An aspartate, the middle one of three in a row, sat just past the end of a strand at the site studied here, beside a patch of valines and a helical stretch carrying several glutamates. The target was a DUF1330 domain-containing protein from Streptomyces sp. WAC05374, and the binder was a helical minibinder of 64 residues. All structures were models, and every effect on binding was predicted from them rather than measured.

Target: MVVTTSLRTSMGETYPSSGVPDDHACSAAYDAWRRPRGGPYGLISDQPSRFMKDLGMSAYVVIDLDVGNPAGFQEYVEAVTPLIEKAGARNLVVDDDCLVLEGDWRPAALVIHEFAGKEAALAFWDAPEYQPLKALRRKHSTVRVVVAEPR

Starting binder: QIDLEAFAKMSPKEPRRFSLYTGAAFMETVRLEKGNPEKVEEARAFARRIREAWEKYQAEKAAQ

Modelled complex:
Amino acid sequence: MVVTTSLRTSMGETYPSSGVPDDHACSAAYDAWRRPRGGPYGLISDQPSRFMKDLGMSAYVVIDLDVGNPAGFQEYVEAVTPLIEKAGARNLVVDDDCLVLEGDWRPAALVIHEFAGKEAALAFWDAPEYQPLKALRRKHSTVRVVVAEPR
Amino acid sequence: QIDLEAFAKMSPKEPRRFSLYTGAAFMETVRLEKGNPEKVEEARAFARRIREAWEKYQAEKAAQ
């Protein structure tokens, strides 16, 4: 609810700026991402994303992302979000502080999106409306990206 | 509801982290509220205000 800075705002109508124990970050947007949904959802049948994964149609787009120009990257995210939602993709991981357990790979940020299969991920990646956004992303960030399927 | 100028000035030390996580929060909000266009538009308006505050801050810093 409250937060950092003077970003305290009422929940519900706008992005809340509450609950994030942060010195200088924008807590309202961060709190929305951390949505407190730990409710006792039915363990079965009404978990759509898990149910779709059980049908064997998941693929994971794994992204090593280095944000270069923050404002330009946000412009990209605002523009690409409708396409990602239309594709039915779901963000599973955003972590800019990965714990490196072995080796010399050190992602700047690791981002993972779930798609309903490699074909869905490629359809998004190759969509004509994504191509200008892909160019915008490349202006403001650097990525290395793969698509993997679970066994 | 957010004082955008104060907000922009308070995150100059971690702008990449801030951009990454606010972008992720916007994307997740749109996914969760897709059946509620008013909430989606509120999220979009909020994201636009944040981006404008960052651009203003960067312009002021460059003028120094």

The binder's second helix made most of the starting contacts, reaching from that aspartate, the target's D96, across V94 and P70 to T81 and E85. Its third helix lay against the target's P70, A71, E75 and E78. Each trial altered the working design, the best one so far, and was compared with it.

The first trial was F18L, in the second helix, where the phenylalanine had rested against the target's C26. Predicted affinity was essentially unchanged, and the starting sequence remained the working design. The pose shifted and the leucine found no steady partner, which suggested that the ring's contact had been worth little.

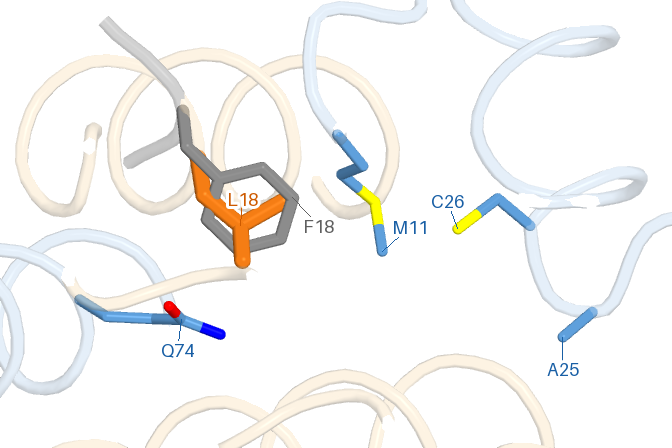
F18L near the target's A25 and C26, with the old side chain in gray, the new one in orange and target residues in blue. Here and below, any dashes link polar atoms that lie close in one sampled model; the text goes by what most predictions agree on, which may be fewer bonds.

Trial 2 combined P15L+V30H, toward opposite ends of the same helix. The proline had lain against the target's P70, and the valine against T81. The pair was expected to enhance affinity and was carried forward. The leucine only grazed P70, whereas the histidine kept the T81 contact and reached E85, hydrogen-bonding to it. In the shifted pose, the binder's R16 also gained a hydrogen bond to the target's G68 backbone, and its S19 traded one to P70 for one to Q74. A hydrogen-bond donor beside a glutamate was a plausible source of the gain, but neither substitution was tested alone.

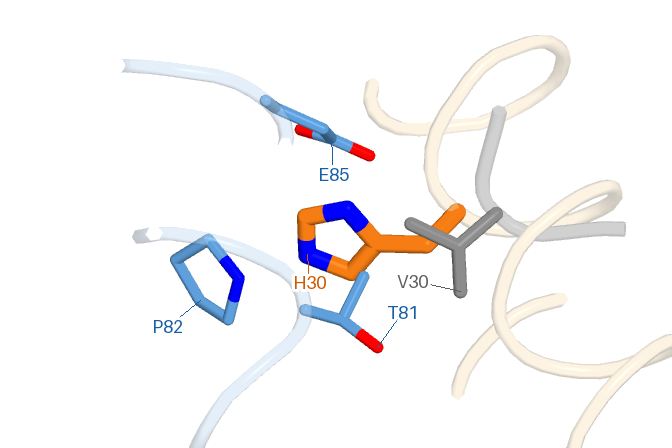
V30H with the target's T81, P82 and E85.

In trial 3, I50V shortened a third-helix side chain that had touched the target's P70 and Q74. This variant was predicted to bind more weakly and was set aside. The valine still met Q74 but no longer reached P70, and the binder's A43, A47 and W54 each lost a contact as the pose moved. The missing methyl group had probably helped seat the third helix.

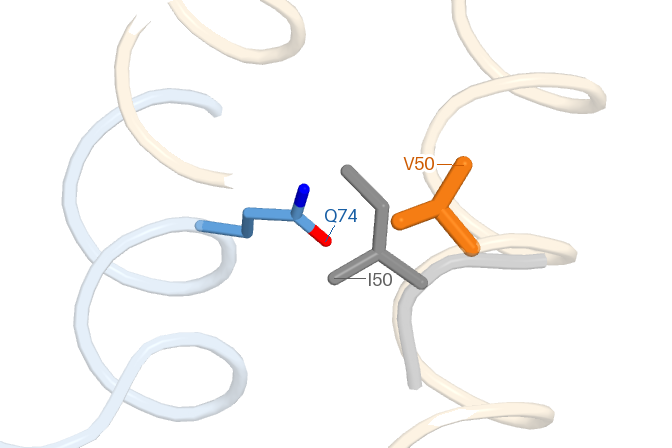
I50V beside the target's Q74, with the old binder laid onto the new pose.

Trial 4 made F46I, one turn earlier, where the ring had contacted the target's A29 and W33. Predicted affinity stayed about level, so the working design was unchanged. The isoleucine held on to W33 and gave up A29, while the binder's E14 drifted near the like-charged D22 of the target. A branched hydrophobic side chain apparently served about as well as an aromatic one here.

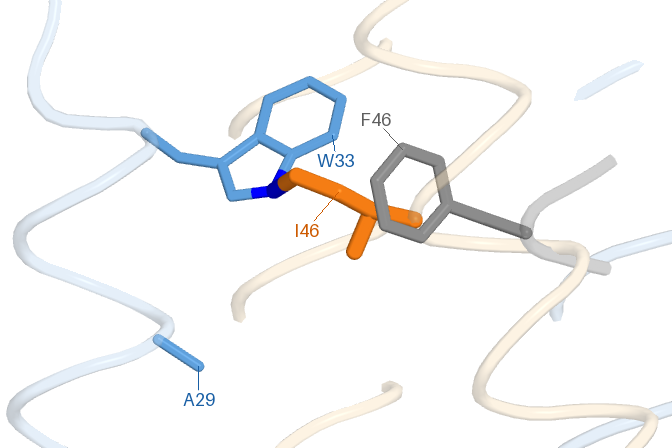
F46I with the target's A29 and W33.

R16Y, in trial 5, replaced a second-helix arginine that had hydrogen-bonded to the backbone of the target's V67 and G68 and lain along both residues and P70. Predicted affinity was much lower, and the arginine stayed. The tyrosine retained only the V67 contact, and the binder's S19 came away from the target's Q74. Arginine can offer several donors to backbone carbonyls from the end of a flexible chain, an arrangement that a rigid ring with one hydroxyl probably could not reproduce.

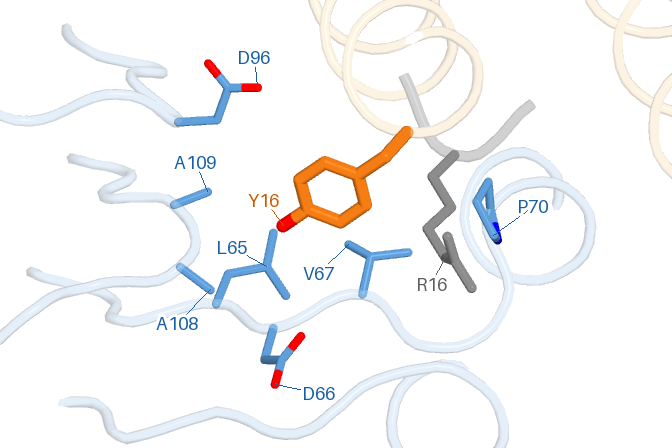
R16Y among the target's D66, V67 and P70.

Trial 6 paired D3V+L20W. The aspartate, in the binder's N-terminal loop, had no regular contact with the target, while the second-helix leucine had nestled against V94, D96 and A109. The combination was expected to reduce affinity sharply and was dropped. The complex could not be modelled reliably, leaving no new contacts to interpret. Tryptophan may have been too bulky for the leucine's space, although a contribution from D3V could not be excluded.

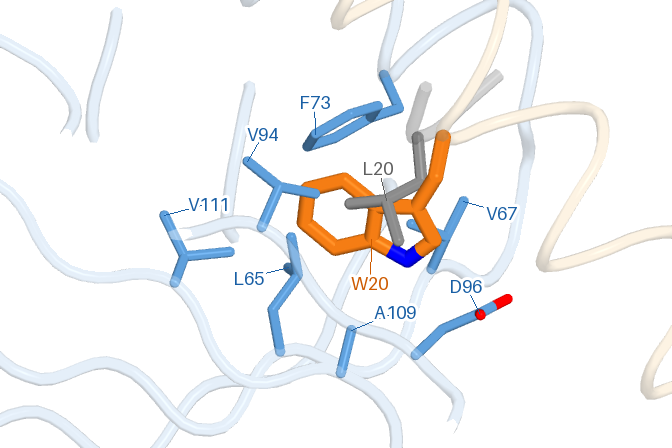
L20W near the target's V94, D96 and A109, with the variant laid onto the earlier design's pose.

Trial 7 introduced A6V+Y21K. The alanine, in the first helix, had just brushed the target's A25. The tyrosine, in the second, had contacted the target's Y30, V94 and D96, hydrogen-bonding to both the side chain and the backbone of D96. Predicted affinity was lower, and neither substitution was kept. Both new residues lacked steady contacts, and salt bridges from the binder's K13 and R17 to the target's D97 evidently did not compensate. Losing the well-connected tyrosine seemed the likelier cause.

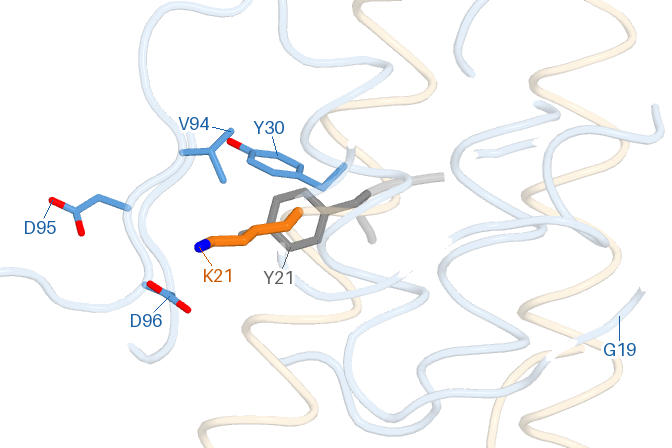
Y21K with the target's Y30, V94 and D96.

In trial 8, L20D+A25I changed the leucine lying against the target's V94, D96 and A109, together with a second-helix alanine that had touched W33. The variant was predicted to bind far more weakly and was discarded. No trustworthy pose emerged. An aspartate would have brought negative charge into a largely nonpolar spot next to the target's D96, a likely penalty, but the larger isoleucine might also have interfered.

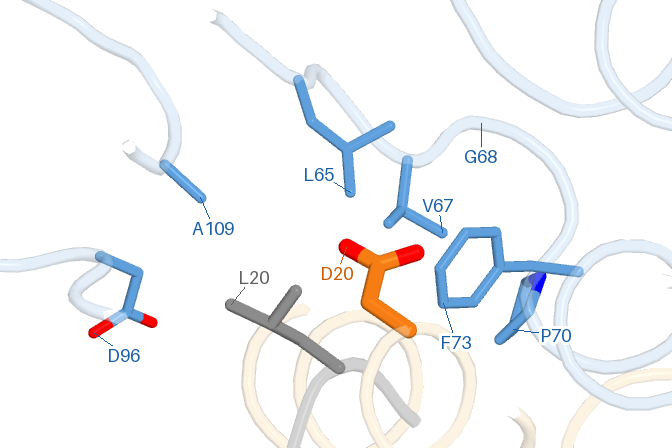
L20D near the target's V67, F73, D96 and A109, with the variant laid onto the earlier design's pose.

Trial 9 was Y21K+T29L, again replacing the tyrosine at the target's Y30, V94 and D96, this time along with a second-helix threonine that had skimmed W33. Predicted affinity fell steeply, and the working design stood. The lysine scarcely reached D96, the leucine had no consistent partner, and the binder's A25 slipped off the target's W33. Y21K was never tried alone, but two losses with different companions suggested that a positive charge could not replace the tyrosine's packing and hydrogen bonds.

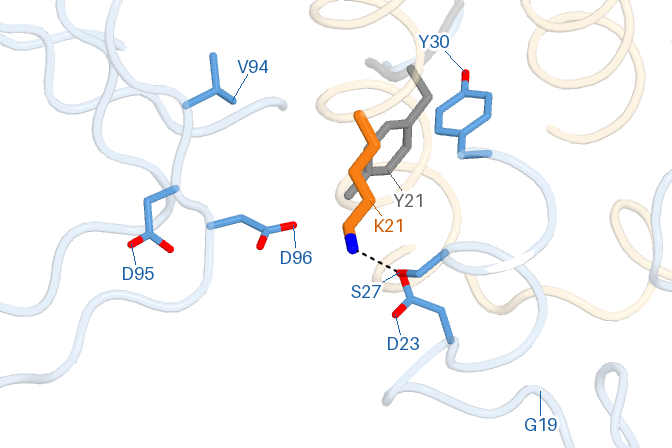
Y21K with the target's Y30, V94, D95 and D96.

Trial 10 reversed a charge with R17E, at a second-helix arginine that had rested on the target's D96 and formed a salt bridge with it. This was expected to reduce affinity greatly, so the arginine was retained. Modelling gave no dependable placement of the binder. Most likely the glutamate both removed an attraction and introduced repulsion from the target's run of aspartates, D95 to D97.

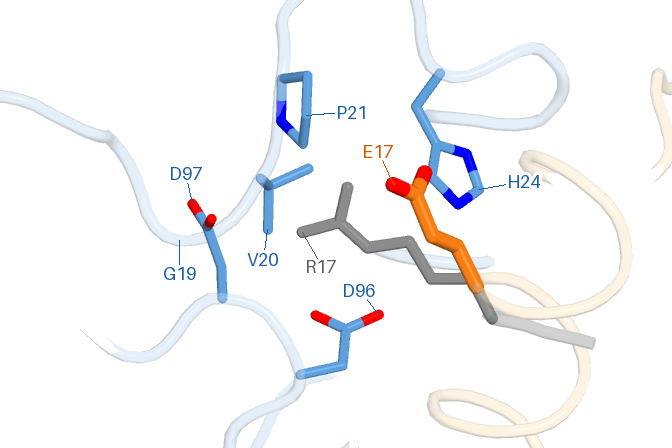
R17E near the target's D96 and D97, with the variant laid onto the earlier design's pose.

With T22Q, trial 11 lengthened a polar second-helix residue that by then only grazed the target's Q74. The variant was predicted to bind more tightly and became the working design. The glutamine itself was just as marginal, so its own contacts did not explain the gain. In the adjusted pose, however, the binder's S19 added hydrogen bonds to the target's P70 backbone and to Q74, while its A25 and A43 left W33. The benefit may have come indirectly, through the seating of the helix.

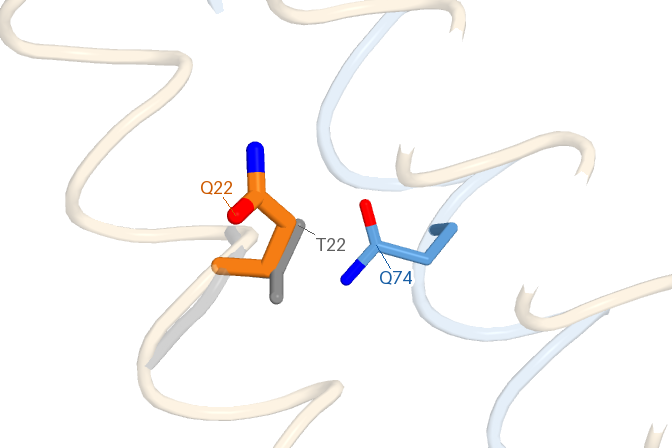
T22Q beside the target's Q74.

Trial 12 combined L20Q+H30Y. The leucine had contacted the target's V94, D96 and A109, and the histidine had lain against T81 and E85, with a hydrogen bond to the latter. Predicted affinity was lower, and the pair was not adopted. The glutamine left V94 and D96 for L65 and V67, still touching A109 and hydrogen-bonding to the L65 backbone. The tyrosine added P82 but lost the hydrogen bond to E85. The binder's R16 also let go of the target's V67, so there were several possible causes.

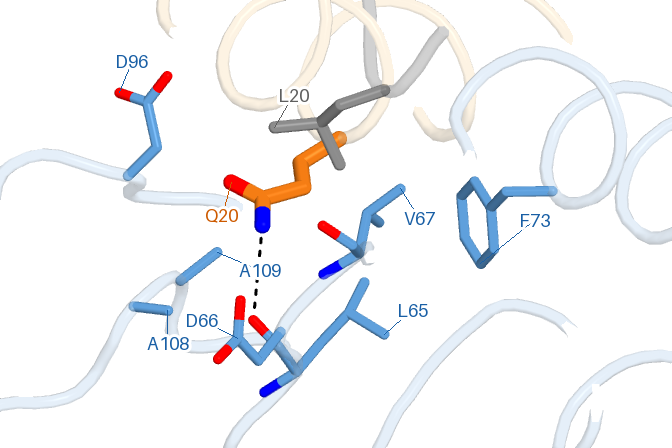
L20Q among the target's L65, V67, D96 and A109.

Trial 13 made H30Y alone, replacing the same histidine at the target's T81 and E85. Predicted affinity barely moved, and the histidine stayed. The tyrosine again covered T81, P82 and E85 without a hydrogen bond. In the shifted pose, the binder's Q22 and F26 reached the target's Y15 while its R16 lost both backbone hydrogen bonds, so gains and losses may have balanced. This pointed to L20Q as the main liability in the previous trial, probably because a polar amide suited the patch around V94 less well than leucine.

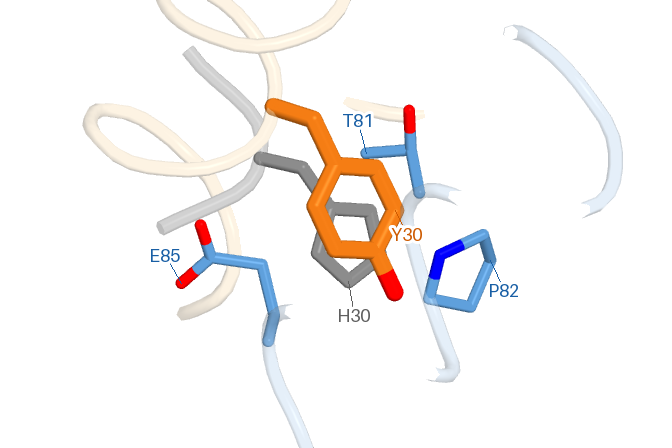
H30Y with the target's T81, P82 and E85, with the old binder laid onto the new pose.

Trial 14 made the conservative substitution R51K in the third helix, where the arginine was then touching the target's A71. Predicted affinity was higher, and the lysine joined the working design. It touched the same alanine and kept the positive charge. The pose moved, but the contacts offered no explanation for the improvement.

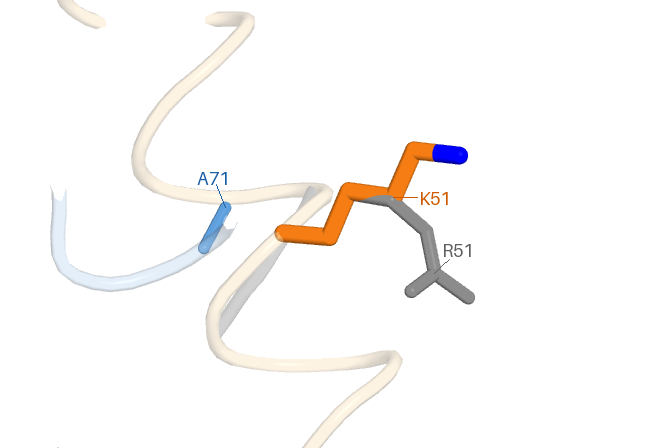
R51K beside the target's A71, with the old binder laid onto the new pose.

Trial 15 changed two more third-helix positions with A47L+W54L. The alanine had touched the target's Q74, and the tryptophan had covered N69, P70 and A71, hydrogen-bonding to N69. Together the substitutions were expected to enhance affinity, and both were kept. The binder's L47 spanned the target's Q74 and E78, while L54 retained P70 and A71 but gave up N69. The second helix also resettled: L20 exchanged the target's A109 for V67 and F73, and Y21 gained a hydrogen bond to the V94 backbone, although R16 lost its bond to G68. Adding bulk at one position and removing it at the other may have improved the fit of both helices, but the two effects could not be separated.

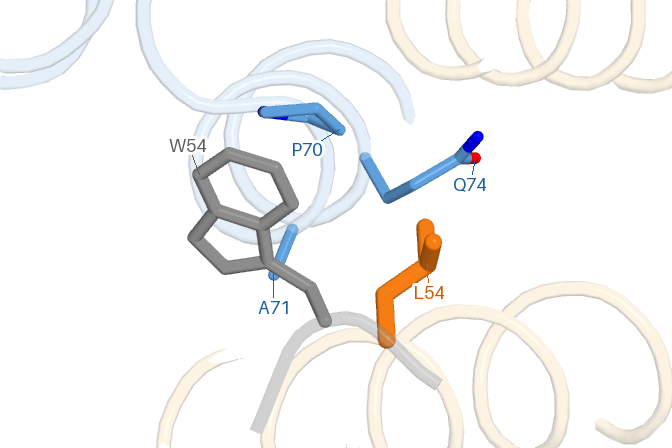
W54L with the target's P70, A71 and Q74, with the old binder laid onto the new pose.

In trial 16, F18Y added a hydroxyl to a second-helix ring that now made only glancing contact with the target's Q74. The variant was predicted to bind about as tightly as the working design and was not taken up. The tyrosine was equally peripheral, which, like the leucine result, suggested that position 18 contributed little.

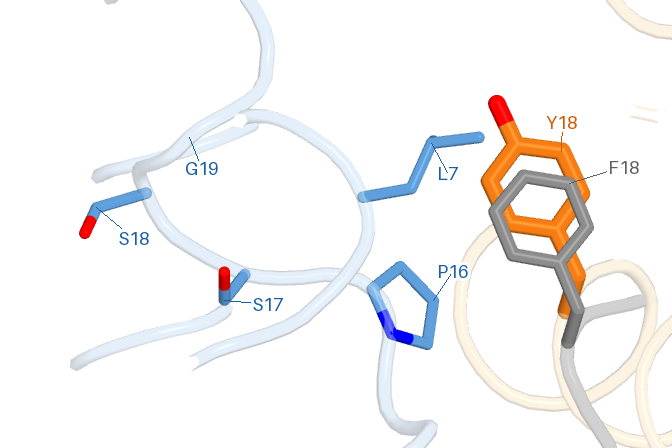
F18Y near the target's L7, P16, S17 and S18.

The best design overall was therefore the one from trial 15, carrying P15L+T22Q+V30H+A47L+R51K+W54L. Its predicted affinity was much higher than that of the starting binder, and its interface was modelled with confidence.

Final binder: QIDLEAFAKMSPKELRRFSLYQGAAFMETHRLEKGNPEKVEEARAFLRRIKEALEKYQAEKAAQ

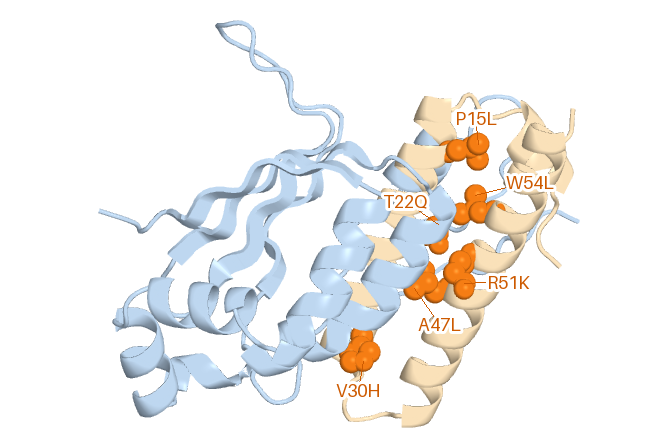
The whole final complex, with the target in pale blue, the binder in pale orange and the side chains that differ from the start as orange spheres.

For this target, the predictions favored a binder anchored by the early part of its second helix. They favored arginine at 16, hydrogen-bonding to the backbone of the target's V67, and a positive side chain at 17 to pair with D96. Position 20 suited a medium-sized hydrophobic residue among the target's V67, F73 and V94, and position 21 a tyrosine that could both pack and hydrogen-bond at V94 and D96. The binder's S19 linked to the target's P70 and Q74, with glutamine preferred over threonine nearby at 22. Farther along, histidine or tyrosine served at 30, facing the target's T81, P82 and E85.

On the third helix, the predictions favored leucines at 47 and 54, taken as a pair, with isoleucine at 50 and lysine at 51, facing the target's helix from P70 to E78. The binder's R44 and R48 formed salt bridges with E78 in the final model, though neither was varied. Positions 18 and 46 tolerated the replacements tried. The substitutions to avoid were an acid at 17, tyrosine at 16 and shortening to valine at 50 and, on the less direct evidence of paired changes, lysine at 21 and a polar, charged or very bulky side chain at 20.